Side-chain changes in a minibinder against an EndoU nuclease domain protein

The target was a bacterial EndoU nuclease domain-containing protein from Pseudomonadota.

Target sequence: MNLSGGFNPYGYVHDPVNWIDPFGLAGCDPQINAEHVFHGEINRRGRAVGFHHEASIGHQGKARITEITNPPNAHGVYQGKVEVLDARTNQWVAKGPDSTFFPQSWNRQQVMSEIRGAYKNGTVQPNGKWSGTSPSGVKIEGWLDSSGNINTAFPKYID

Starting binder sequence: GYYDDDDKKLYLADIVYLNKNGEIIEAWKYSKTKKDAKKFADKVIKKLNLTEETAVYLVSEAYEDSDGDILDPSRKEFDKKVEKFLKKINQ

All structures and changes in binding described here were computed, and none was measured.

The first trial made the mutation D65T in strand 3 of the binder, where the aspartate hydrogen-bonded to target W143 and lay against both W143 and F154. Predicted binding was reduced relative to the starting design, which remained the running best. Threonine still touched W143 but made no hydrogen bond, the binder shifted, and binder D69 lost its hydrogen bonds to target H36 and W143. The aspartate probably helped hold this whole stretch in register.

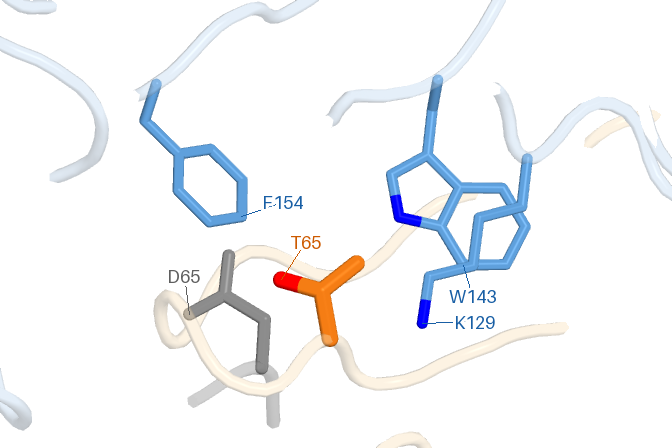
D65T near target K129, W143 and F154, with the old side chain gray, the new one orange and target residues blue. Throughout, dashed lines are the polar contacts of just the one model drawn; the text goes by what most predictions agree on, which may be fewer bonds.

Trial 2 changed the preceding residue with E64N. This glutamate formed a salt bridge with target R47. The mutation was computed to be strongly unfavorable, and the binder could no longer be placed reliably. Asparagine is shorter and neutral, so the position likely needed glutamate's charge, its reach, or both.

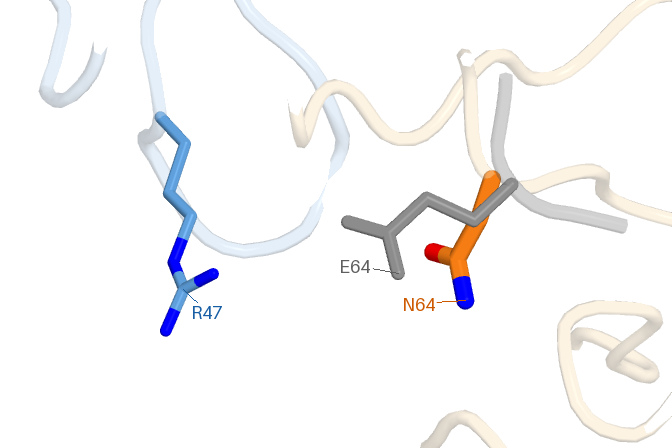
E64N beside target R47.

In trial 3, Y2I altered a loop residue near the binder's N terminus that had no stable contact with the target. Predicted binding was essentially unchanged. Although the pose shifted, isoleucine found no lasting partner either, and the mutation was not kept.

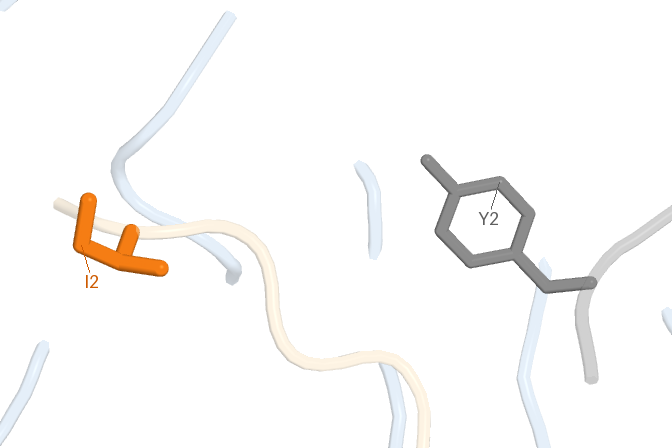
Y2I, with the old binder laid onto the new pose and no target residue close enough to draw.

Trial 4 combined two loop mutations, D6A and D67R. Binder D6 formed a salt bridge with target K156, while D67 paired with target K95, hydrogen-bonded to H52 and rested on F154. Together the mutations were predicted to destabilize the complex severely, leaving no dependable pose. Removing an ion pair and putting a long cation near target K95 could each have hurt, but their effects could not be separated.

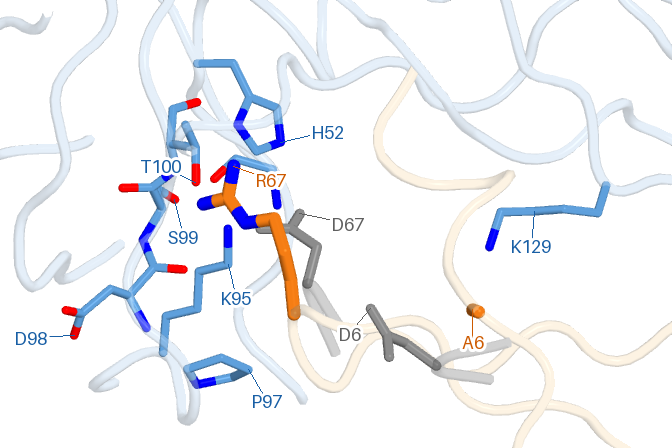
D67R and D6A laid onto the earlier pose, with target residues including H52, K95, T100 and K129.

Trial 5 paired D67Q with R75M. Binder D67 had the loop contacts just described, and R75, in helix 2, lay against target R44, bringing two positive charges together. Predicted binding was improved, and this variant became the running best. Glutamine gave up the salt bridge but packed against target H52 and F154 and hydrogen-bonded to both the backbone and side chain of T100. Methionine only grazed target R44. The gain may have come from the amide's hydrogen bonds, from relief of charge repulsion, or from both.

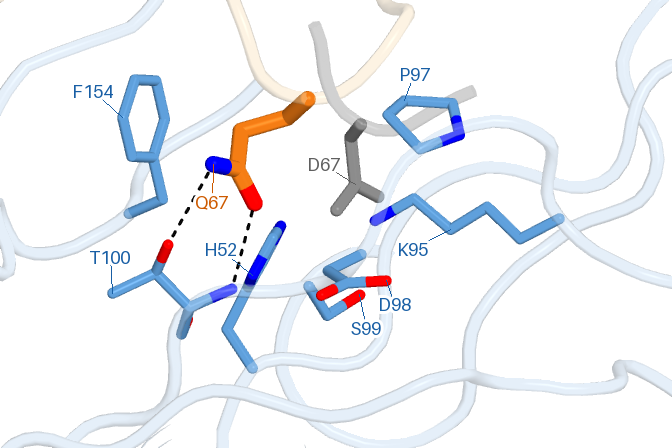
D67Q among target H52, K95, T100 and F154.

Trial 6 introduced D7Q and G68Q. The binder's loop residue D7 lay against target K129 in a salt bridge, though it was also close to the acidic E141. Binder G68, in strand 4, lightly touched target R47, V49 and P97. The pair was computed to be highly unfavorable, and no reliable binding arrangement emerged. The lost charge may have mattered, or a side chain may not have fitted where glycine had been.

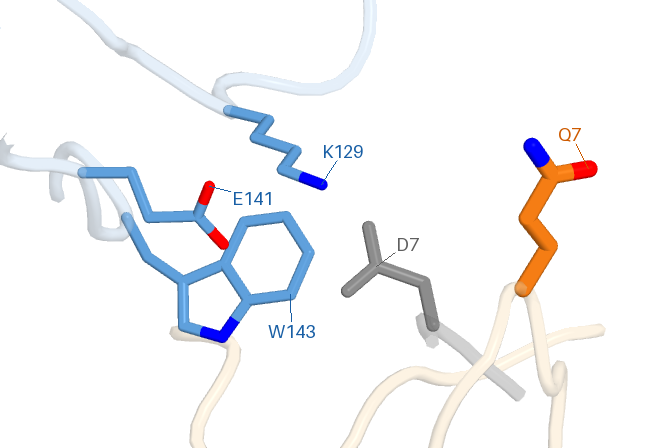
D7Q laid onto the earlier pose, near target K129, E141 and W143.

Trial 7 made D7F alone, replacing the same partner of target K129 with an aromatic ring. Predicted binding was greatly reduced. The phenylalanine settled against target W143, but the binder moved and lost contacts with target L3, N8 and Y12. A new hydrophobic contact apparently could not replace the salt bridge that helped position this loop.

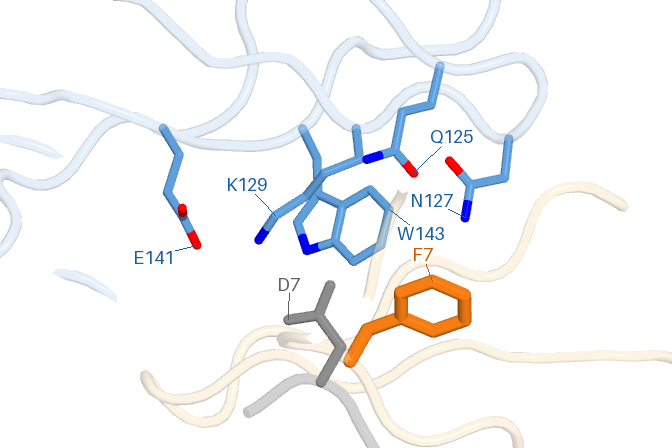
D7F near target N127, K129, E141 and W143.

Trial 8 returned to strand 3 with D65M. In the running best, the aspartate touched target W143 and hydrogen-bonded to it. The mutation was predicted to destabilize the complex greatly, and the binder's position became uncertain. Methionine often packs well against tryptophan but accepts hydrogen bonds poorly, which suggested that this site needed the polar interaction.

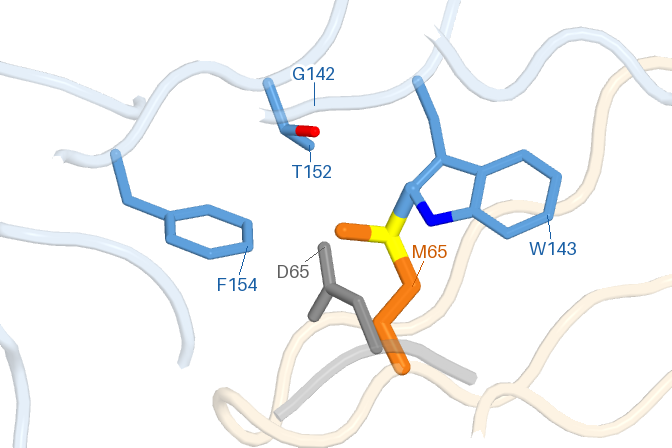
D65M near target G142, W143, T152 and F154.

In trial 9, D65F replaced that same partner of target W143, and L48E changed a helix 1 residue with no persistent target contact. Predicted binding was sharply reduced, with no trustworthy pose. A contribution from L48E could not be excluded, but the result agreed with the threonine and methionine variants in pointing to a small carboxylate at position 65.

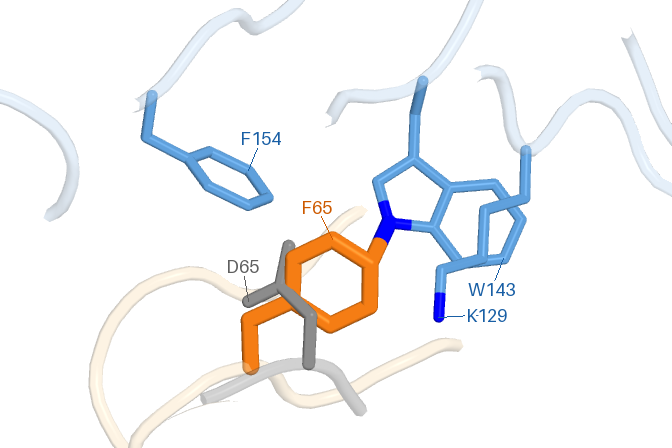
D65F near target K129, W143 and F154.

Trial 10 combined Y63F in strand 3 with E83Q in helix 2. The tyrosine packed against target W143, and the glutamate just brushed target H14. The pair was computed to be roughly neutral and was not carried forward. Phenylalanine preserved the W143 contact, while glutamine made only a glancing contact with target Y12. The ring at position 63 seemed to matter more than its hydroxyl.

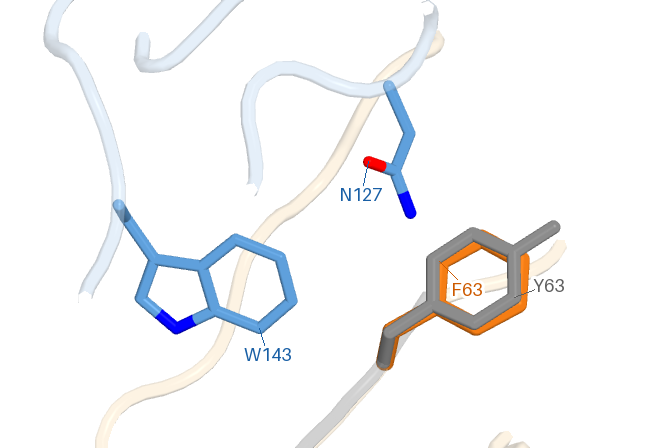
Y63F beside target N127 and W143.

Trial 11 lengthened a strand 4 side chain with D69E. The aspartate hydrogen-bonded to target H36, touched T152 and made a backbone hydrogen bond to W143. The mutation was computed to be unfavorable. Glutamate kept the H36 bond and packed more widely, against target H36, V49, W143 and T152, but the backbone hydrogen bond disappeared. Accommodating the extra methylene probably disturbed the strand's fit, even though the charge was conserved.

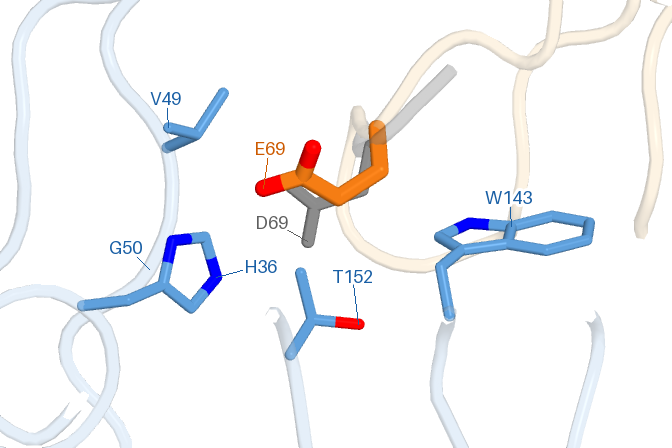
D69E among target H36, V49, W143 and T152.

Trial 12 made L48F in helix 1, where leucine had no regular partner on the target. Predicted binding stayed about the same, and leucine was retained. The ring reached target F7, while binder L10 lost its contact with target L3, so the two changes may have offset each other.

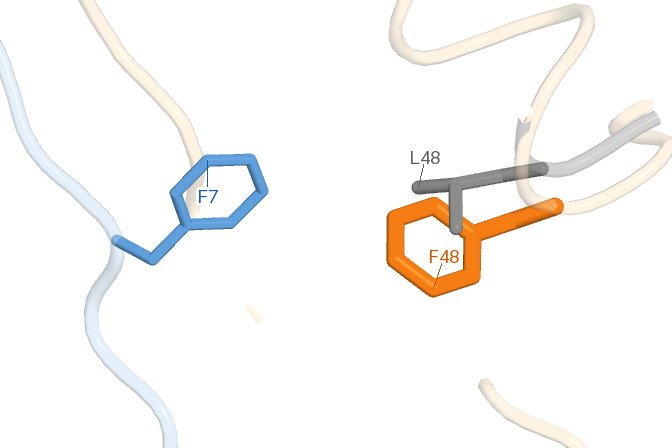
L48F beside target F7.

In trial 13, D72E lengthened a loop aspartate that made no consistent contact with the target. The mutation was predicted to stabilize the complex and joined the running best. Glutamate formed a salt bridge with target R45, and binder Y30 gained a hydrogen bond to the same arginine. The extra methylene likely brought the charge within reach. The substitution that had disturbed an existing fit at position 69 here supplied a missing contact.

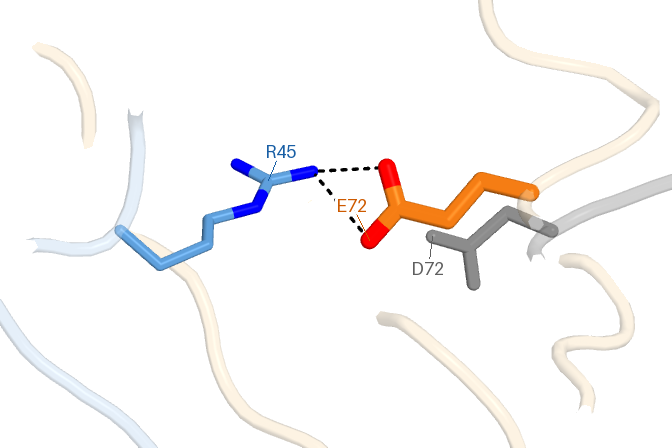
D72E beside target R45.

Trial 14 made D4G in the binder's N-terminal loop, at another aspartate without a stable target contact. This was computed to be favorable, and the variant became the running best. Glycine scarcely touched target K129, binder D7 stopped packing against that lysine, and binder D69 gained a contact with target V49. These small changes did not clearly explain the result, although greater backbone freedom or less crowding of charge in this acidic loop may have helped.

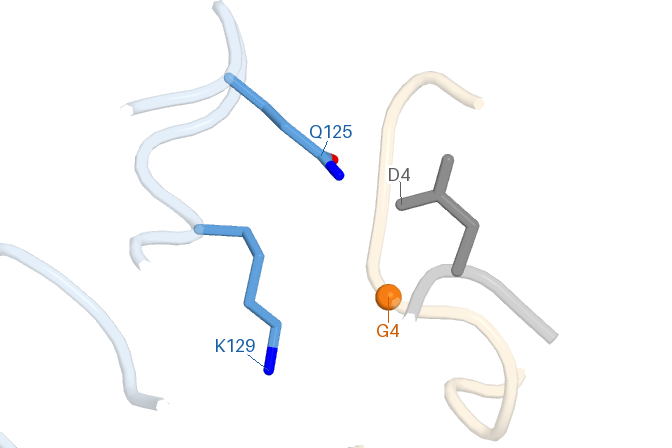
D4G near target Q125 and K129.

Trial 15 combined L71P in strand 4 with F78M in helix 2. The leucine rested on target N127 and W143, whereas the phenylalanine had no lasting target contact. Predicted binding was reduced. Proline kept only the W143 contact, methionine grazed target Y12, and binder D69 lost its hydrogen bonds to target H36 and W143. Proline restricts the backbone and may have distorted the strand, though F78M was not tested separately.

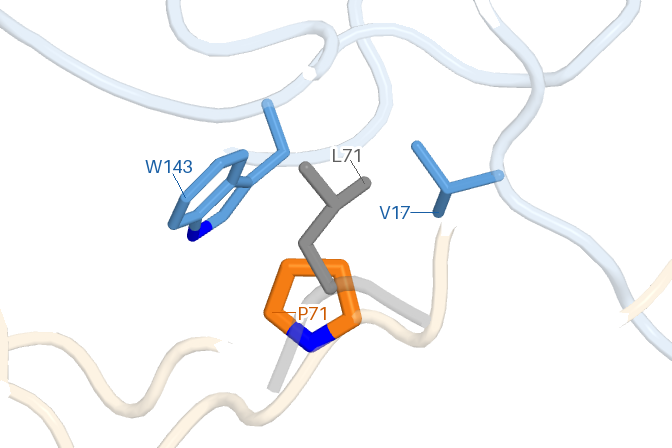
L71P near target V17 and W143, with the old binder laid onto the new pose.

Trial 16 removed a strand 4 side chain with D69G. The aspartate now lay against target V49 and T152 and held its hydrogen bonds to H36 and W143. The mutation was predicted to destabilize the complex. Glycine made neither bond and only faintly contacted V49 and W143. Taken with D69E, this suggested that the site needed a hydrogen-bonding side chain of aspartate's length.

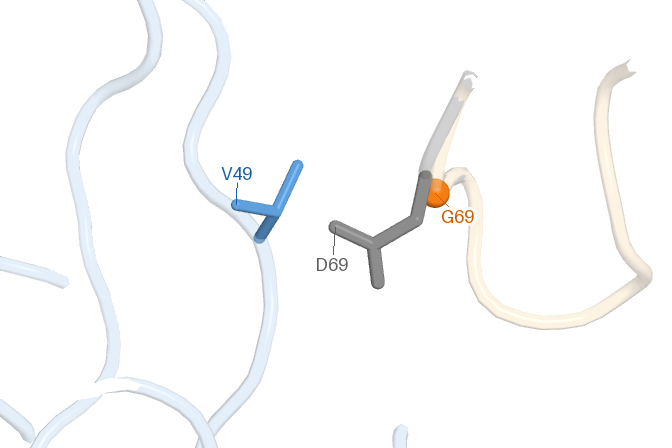
D69G near target V49, with the old binder laid onto the new pose.

Trial 17 made Y2S, at the loop tyrosine that lacked a steady target partner. There was little change in predicted binding, and the running best stood. Serine brushed target K156, while binder D6 lost its salt bridge to that lysine. Position 2 thus appeared tolerant, and the D6 salt bridge seemed dispensable in this setting.

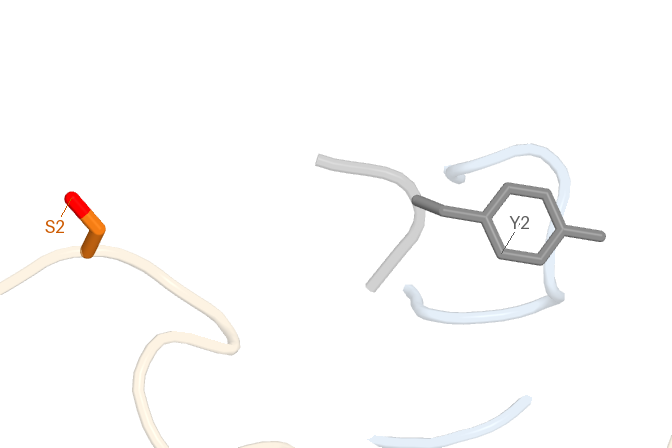
Y2S, with the old binder laid onto the new pose and no target residue near enough to show.

Trial 18 paired Y63N in strand 3 with S66W in the following loop. The tyrosine lay against target W143, and the serine lightly touched target P97, D98 and F154. The combination was computed to be very unfavorable. Asparagine still contacted W143, and the new tryptophan packed against target T100, F154 and K156 and hydrogen-bonded to E141. However, the binder shifted, breaking the links from its D6, Y30 and D69 to target K156, R45 and V49, respectively. The added bulk, the loss of the ring at position 63, or both may have outweighed the new contacts.

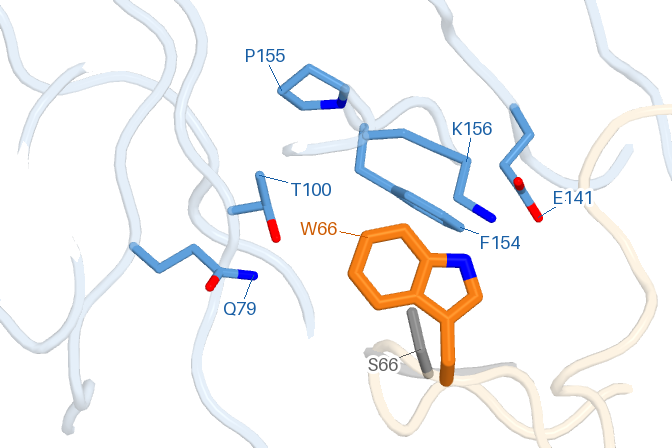
S66W among target T100, E141, F154 and K156.

The best design overall came from trial 14 and carried D4G, D67Q, D72E and R75M. Its predicted binding was greatly improved over the start, and its interface was modelled with confidence.

Final binder sequence: GYYGDDDKKLYLADIVYLNKNGEIIEAWKYSKTKKDAKKFADKVIKKLNLTEETAVYLVSEAYEDSQGDILEPSMKEFDKKVEKFLKKINQ

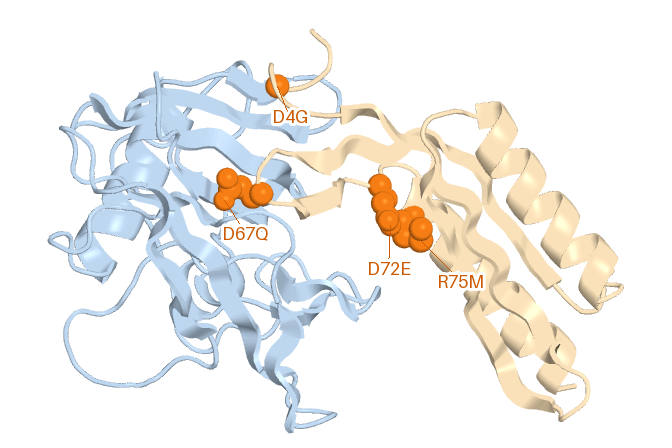
The final complex, with the target pale blue, the binder pale orange and side chains that differ from the start as orange spheres.

The predictions favored a binder whose strands 3 and 4 fitted closely around target W143 and F154. That meant aspartates at binder positions 65 and 69 for hydrogen bonding and, less certainly, an aromatic ring at 63 and leucine at 71. Glutamine at 67, reaching target T100, was favored together with a neutral methionine at 75 beside target R44.

Around this core, the predictions favored acids facing the target's basic residues: binder D7 for target K129, E64 for R47, and E72 for R45. Binder L12, D14, E26, W28 and Y30 also surrounded target R45 but were never varied. Glycine was preferred to aspartate at position 4, while position 2 tolerated change. The changes to avoid were replacing the acids at 7, 64 or 65 and lengthening or removing the side chain at 69. On the weaker evidence of paired mutations, the predictions also disfavored arginine at 67, proline at 71 and added bulk at 66 or 68.